# Designing a minibinder for corrinoid adenosyltransferase

Target, corrinoid adenosyltransferase from a Chloroflexota bacterium: MGLARAEAGELAAAERLPRDLAQLSDLIVRLQRGLFVVGAELASNPDAWDRLRDGTTRVDEPMLVAVEADLAALEGLIEMPREFIVPGASRLSAALELARTILRRAERRAVSLRRDGRVAGPWLVPYLNRVADLLWVMARAAEQGEQRASITARVRPE

Starting binder: MIEEDFEEIEEEIDPDIKTVLDLLYLIKALIEREDREEALRRARELFERKGNEQGLEAVRIIEELM

This is the structural model for those sequences.
């Protein structure tokens, strides 16, 4: 099992491009849950911090580890095709890039709040940073999945 | 920050986080439906019913990207 995975990572990584939109849908659900936790932590005032619950209303280390694992896994799937990716007009990719842009604005605000001592825990800002990276990679994966599935459709006359 | 019951957090969520959550909702709908135009129409209807102005703006932006 471990050997097969290592060999796949070295010899067949390009053949494992994410083509399963169900996989992206699962990632989206996990991100929604995590970002709700971010929102809860950011909305709390210091008087309420002793009532926050790790993983529910405060970002915790397992959440950061999980999003880093998701990022690493998806990055491995798109590593080789980056040089051959045509920047797409995919609605999925465009929506993911917009989400990333807005998320990075939230991250900058969270950094400012942290400097002011207004962020309850230590994992919220690094979590947002990793989510922004994951959204970028998801956009690349959506482009590759759509490109492989619809290359003929993209060259069709209108 | 406002001291609030965290079970009612959605109303106090940072506007950018809320917009990202709405965009993710829309993206998931686009993934799960075969008819992308219908997915956008349904998302717009949902956001209109909820009075979610950020969601409506997100739908408009995505429609402009084709």
């Amino acid at each position: 099992m471990g050997l097969a995975r290592a060999e796949a990572g070295e010899l067949a990584a390009a053949e494992r491009l994410p083509r399963d939109l169900a996989q992206l849908s699962d990632l989206i659900v996990r991100l929604q849950r995590g970002l709700f936790v971010v929102g809860a932590e950011l909305a709390s005032n210091p008087d309420a911090w002793d009532r926050l619950r790790d993983g529910t209303t405060r970002v915790d280390e397992p959440m950061l580890v999980a999003v880093e694992a998701d990022l690493a896994a998806l990055e491995g799937l798109i590593e080789m095709p980056r040089e051959f990716i045509v920047p797409g007009a995919s609605r999925l990719s465009a929506a993911l890039e917009l989400a990333r842009t807005i998320l990075r604005r939230a991250e900058r605000r969270a950094v400012s709040l942290r400097r002011d001592g207004r962020v309850a825990g230590p994992w919220l800002v690094p979590y947002l940073n990793r989510v922004a990276d994951l959204l970028w990679v998801m956009a690349r994966a959506a482009e590759q999945g759509e490109q492989r599935a619809s290359i003929t459709a993209r060259v069709r006359p209108e | 920050m406002i001291e609030e019951d965290f079970e009612e957090i959605e109303e106090e969520i940072d506007p950018d986080i809320k917009t990202v959550l709405d965009l993710l909702y829309l993206i998931k709908a686009l993934i799960e439906r075969e008819d992308r135009e219908e997915a956008l129409r349904r998302a717009r209807e949902l956001f209109e019913r909820k009075g979610n102005e950020q969601g409506l703006e997100a739908v408009r932006i995505i429609e402009e990207l084709m």

All structures and outcomes here are computed predictions, not measurements.

## Trial 1

How does F6Q + D16E affect predicted affinity relative to the baseline, initially the starting binder?

Prediction: Affinity decreases, and no reliable pose emerges. Binder F6 has no stable target contact, whereas D16, in helix 1, forms salt bridges with target R105 and R109. Glutamate keeps the charge but may be too long here, although F6Q could also contribute.

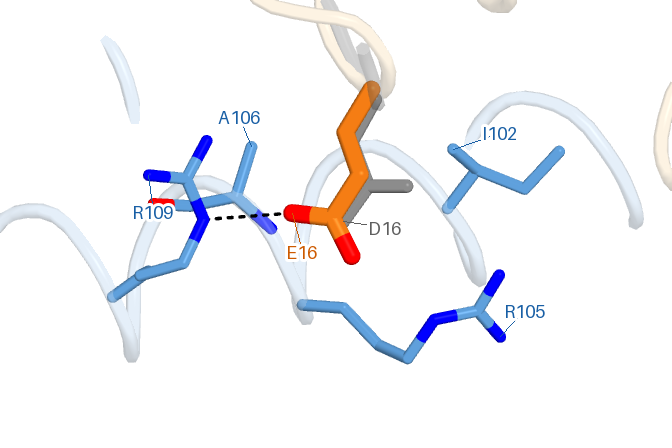
D16E beside target I102, R105, A106 and R109, with the old side chain gray, the new orange and target residues blue. The close-ups each come from a single predicted structure, whose polar contacts are dashed; the text goes by what most predictions agree on, which may be fewer bonds.

## Trial 2

Does D16H + L24F weaken the modelled interaction?

Prediction: Yes, it weakens, leaving placement uncertain. Histidine removes the binder's negative charge near the arginines. Phenylalanine may crowd the space that binder L24 fills against target I28, L31 and Q32.

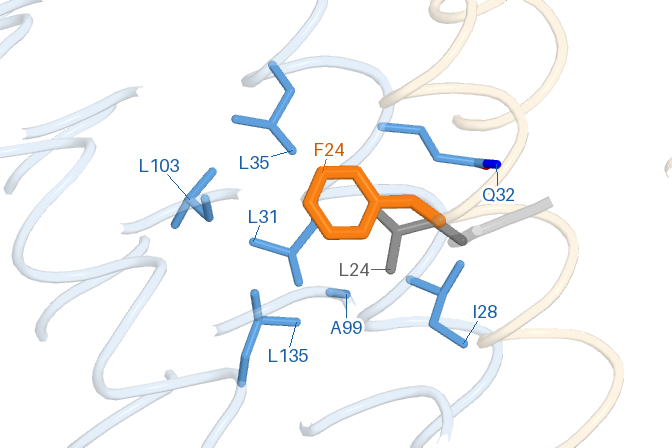
L24F overlaid on the earlier pose, near target I28, L31 and Q32.

## Trial 3

What is the expected affinity change for E3D + E12L?

Prediction: None to speak of. Both binder loop positions are peripheral: before and after, 3 makes no lasting contact and 12 only grazes target A43.

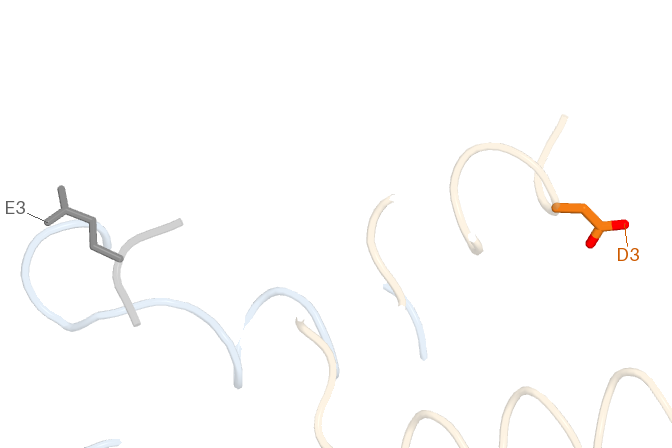
E3D, with no target residue close enough to draw.

## Trial 4

Does E32D + M66Q impair predicted binding?

Prediction: No, it improves binding, and this variant becomes the baseline. The shorter binder D32 keeps the hydrogen bond to target S25, while terminal Q66, like methionine, only brushes target R91. Binder K28 gains a hydrogen bond to target S25, and binder Q54 now meets target I102. The benefit may therefore be indirect, and neither replacement can be singled out.

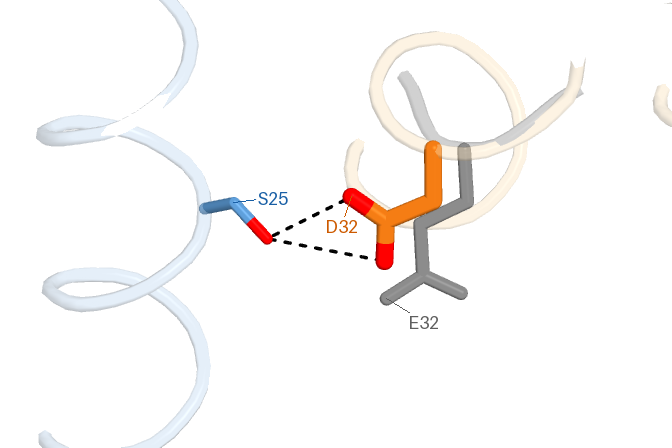
E32D beside target S25.

## Trial 5

True or false: I27L + R36L would outperform the baseline in modelled binding.

Prediction: False, the two would roughly tie. Binder L27 retains target A95 and L96 but loses target I28. In helix 2, R36L trades a salt bridge with target E146 and repulsion from target R91 for packing against R91. Gains and losses may cancel.

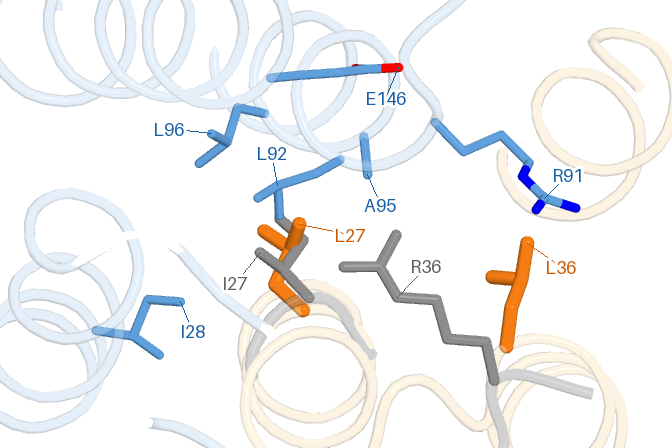
I27L + R36L near target I28, R91, A95, L96 and E146.

## Trial 6

What effect does E12D + I13V + K28I have on predicted affinity?

Prediction: Affinity falls sharply, with no dependable pose. In the baseline, binder 12 is marginal and I13 rests on target G39. Binder K28 lies across target I28 and V29 while hydrogen-bonding to target S25. Isoleucine cannot supply that bond, a plausible but unisolated cause.

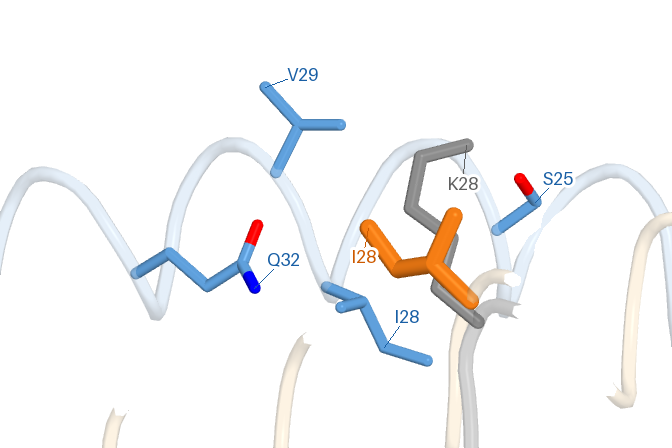
K28I overlaid on the earlier pose, near target S25, I28 and V29.

## Trial 7

Does L21Q + Q54Y weaken the computed interaction?

Prediction: Yes, greatly. Binder L21 packs against target Q32 and L35, but polar glutamine scarcely reaches them. In helix 3, Y54 preserves the contact with target I102 and the hydrogen bond to target R105, though binder I62 loses target A95. Poorer hydrophobic packing at 21 seems the likelier cause.

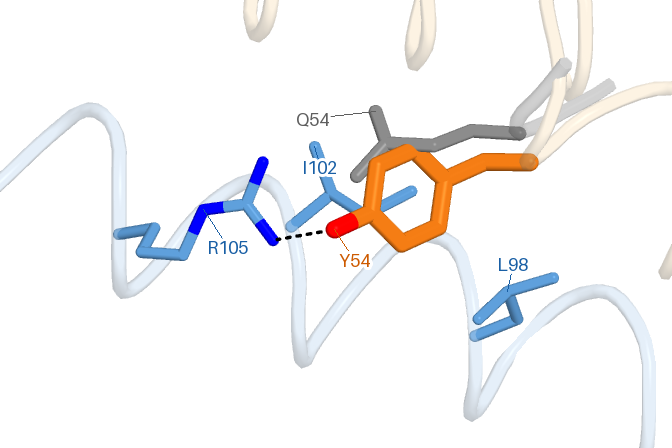
Q54Y beside target L98, I102 and R105.

## Trial 8

What affinity change is expected for D14Q + I27L?

Prediction: A large decrease, without a trustworthy pose. Neutral glutamine cannot reproduce binder D14's salt bridge with target R109. Since I27L is tolerated in trial 5, albeit with another partner, suspicion falls on the lost charge.

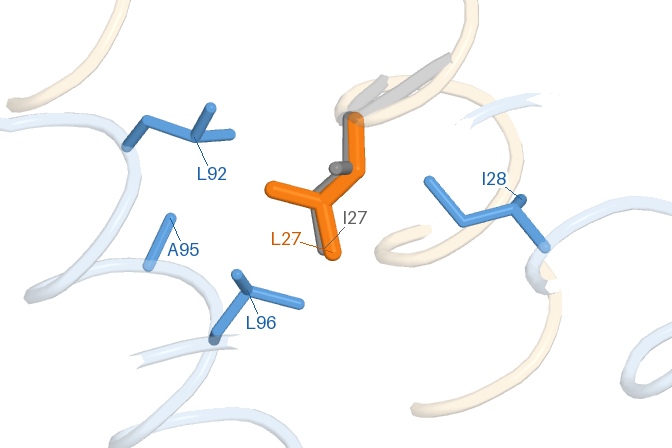
I27L near target I28, L92, A95 and L96.

## Trial 9

Does L24V + I62D impair modelled binding?

Prediction: Yes, severely, and the binder finds no convincing placement. Valine shortens the binder's reach toward target I28, L31 and Q32. Aspartate puts a charge where binder I62 packs against target R91 and A95. Either could disrupt nonpolar packing.

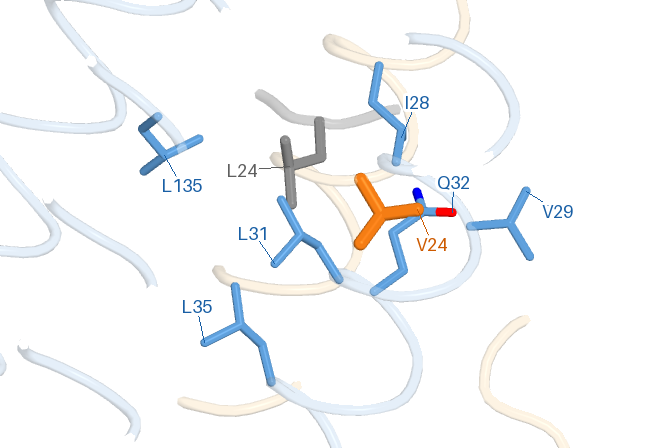
L24V overlaid on the earlier pose, near target I28, L31 and Q32.

## Trial 10

True or false: I9M + K28N would beat the baseline in predicted binding.

Prediction: False, it would underperform, and the pose changes. Binder 9 loses its faint contact with target F36. Binder 28 leaves target S25, I28 and V29, instead touching target A106 and hydrogen-bonding to target R105 and the I102 backbone. Asparagine may be too short to hold lysine's site.

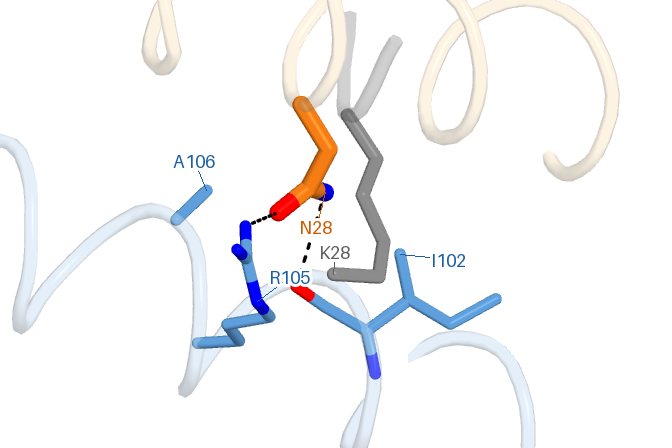
K28N near target I102, R105 and A106, with the old binder overlaid on the new pose.

## Trial 11

How does L23K + K28P affect computed affinity?

Prediction: Affinity drops steeply, and no pose is well supported. L23K brings a charge against hydrophobic target L98 and A99. Proline removes the binder's side-chain bond to target S25 and probably distorts helix 1.

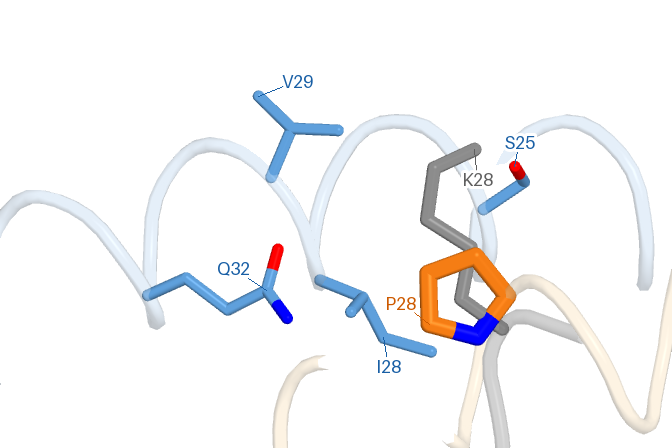
K28P overlaid on the earlier pose, near target S25, I28 and V29.

## Trial 12

Does D16A + Q66H weaken the predicted interaction?

Prediction: Yes, it weakens. Binder A16 touches only target A106, giving up I102 and the salt bridges with R105 and R109. Binder H66 gains packing and a hydrogen bond with target R91. Losing a polar group at 16 may outweigh that gain, but the effects are not separated.

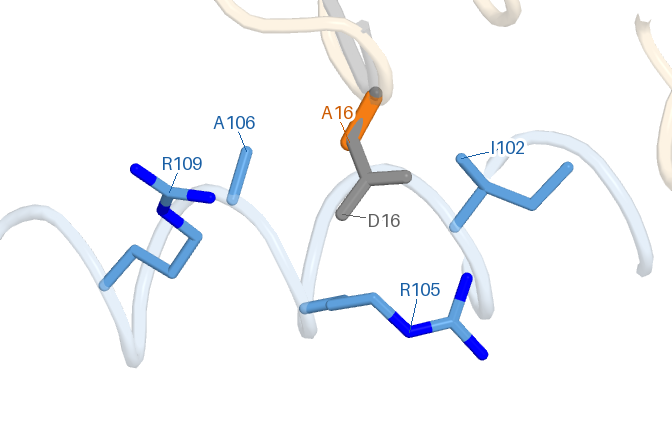
D16A beside target I102, R105, A106 and R109.

## Trial 13

What is the expected affinity change for L23I + L24I + E34D?

Prediction: Essentially none. Binder I23 keeps target L98 and A99 and adds A95, while binder I24 retains leucine's partners. Binder 34 stays off the interface. Preserving size and hydrophobicity appears sufficient here, despite some reshuffled contacts elsewhere.

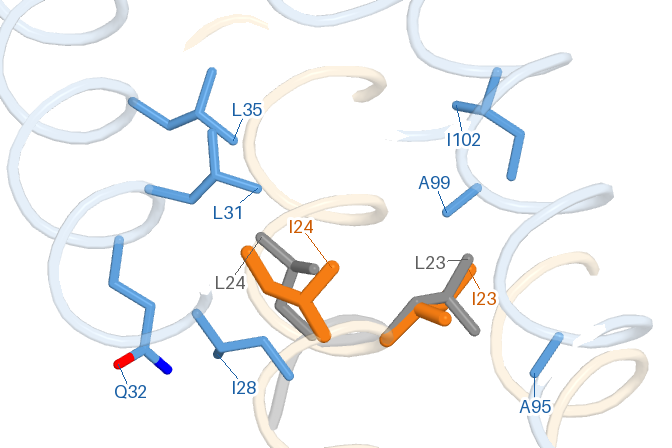
L23I + L24I near target I28, L31, Q32, A95 and A99.

## Trial 14

Does D16T + L24A impair computed binding?

Prediction: Yes, badly, with no credible pose. Threonine removes the binder's charge and adds a branch near target I102 and A106. Alanine probably leaves a gap against target I28 and L31, echoing the shortening in trial 9.

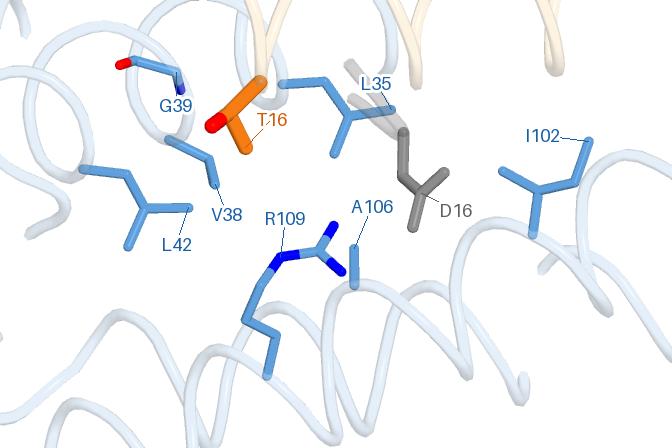
D16T overlaid on the earlier pose, near target I102, A106 and R109.

## Trial 15

True or false: D16S + L21I would outperform the baseline in modelled binding.

Prediction: True, by a wide margin, and it becomes the baseline. Binder S16 touches target A106 and forms no salt bridges, so those at 16 are evidently dispensable. Binder I21 keeps target L35, adds F36 and makes a backbone hydrogen bond with Q32. Binder V20, Y25 and I31 gain contacts with target L35, Q32 and I28, respectively. Helix 1 seems better seated, though neither replacement is tested alone.

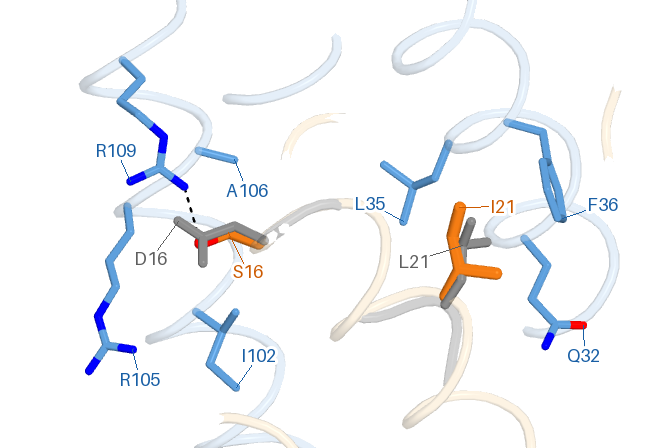
D16S + L21I near target Q32, L35, F36, A106 and R109.

## Trial 16

What effect does I13V + I17V + I27A have on predicted affinity?

Prediction: Affinity decreases greatly. Binder V13 still meets target G39, but V17 keeps only target L35, losing V38 and A106. Binder A27 retains target L96 but loses I28 and A95, and the recent gains at binder Y25 and I31 disappear. Trimming these side chains apparently loosens the packing.

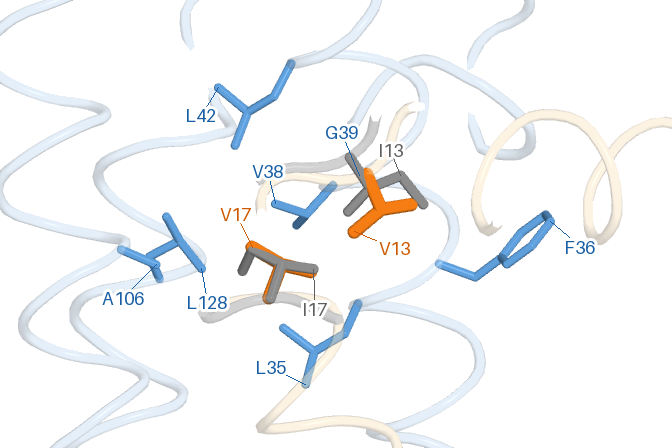
I13V + I17V near target L35, V38, G39 and A106.

## Trial 17

Does I21V + Y25G + I62P weaken the modelled interaction?

Prediction: Yes, substantially, and the pose shifts. Binder 21 moves from target Q32, L35 and F36 to A99. Binder 25 leaves target Q32 and just skims I102, while binder 62 trades target R91, A95 and L98 for S44. Glycine and proline may destabilize their helices as well as removing packing.

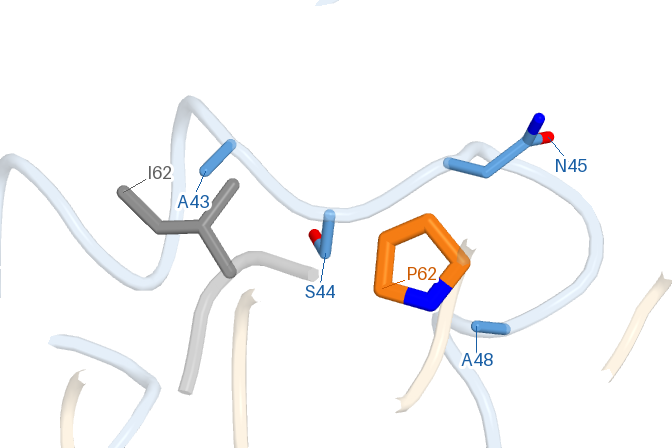
I62P near target A43, S44 and N45, with the old binder overlaid on the new pose.

## Trial 18

What affinity change is expected for I13V + I17V + R36P?

Prediction: An increase, making this the baseline. The binder's valines contact target G39 and L35 as in trial 16, which points to I27A as the main liability there. Binder P36 barely reaches target R91 and removes a positive charge beside it. Relieved repulsion may help, although R36L brings no net gain in trial 5, so the contacts do not fully explain the result.

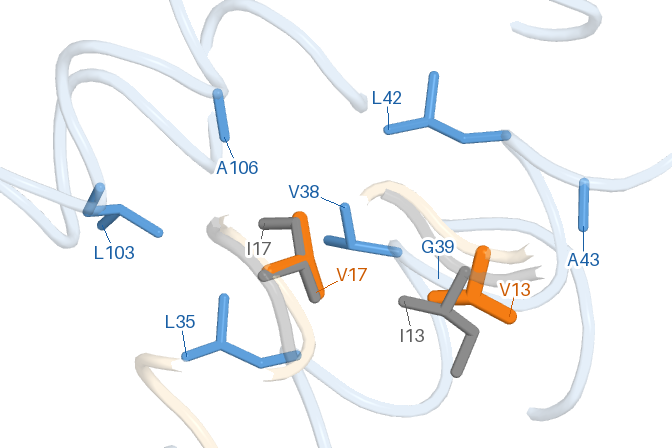
I13V + I17V near target L35, V38, G39 and A106.

## What the target wants from a binder

The best design overall comes from trial 18 and is predicted to bind far better than the start. It carries I13V, D16S, I17V, L21I, E32D, R36P and M66Q.

Final binder: MIEEDFEEIEEEVDPSVKTVIDLLYLIKALIDREDPEEALRRARELFERKGNEQGLEAVRIIEELQ

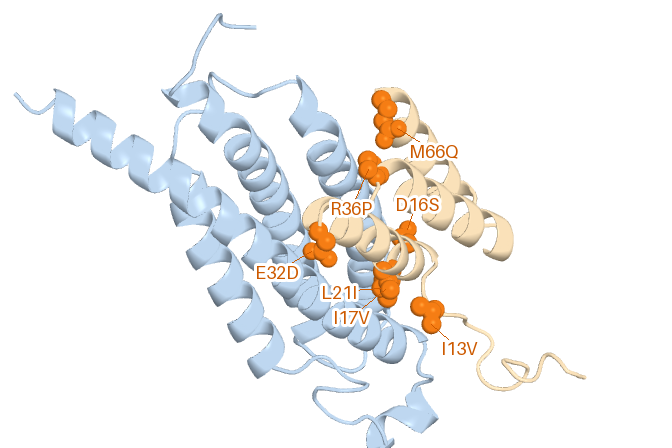
The final complex, with the target pale blue, the binder pale orange and side chains that differ from the start as orange spheres.

The predictions favor an intact helix 1 presenting aliphatic side chains to the target's helices. Binder V20 meets target L35, A99, I102 and L103, and I21 meets L35 and F36. Leucine or isoleucine suits binder 23, 24 and 27, while valine suffices at 13 and 17. Binder I31 and I62 extend the packing toward target L92, A95 and L98.

Around this core, the favored design keeps binder D14 paired with target R109, K28 and D32 bonded to target S25, and Q54 bonded to target R105. Small, polar serine is the preferred residue at binder 16, in combination with I21.

Because replacements come in groups, the warnings are inferences. The predictions argue against shrinking binder 24 or 27, placing an aromatic ring at 24, putting polar or charged groups at 21, 23 or 62, giving up D14 or K28, and introducing glycine or proline within the contacting helices.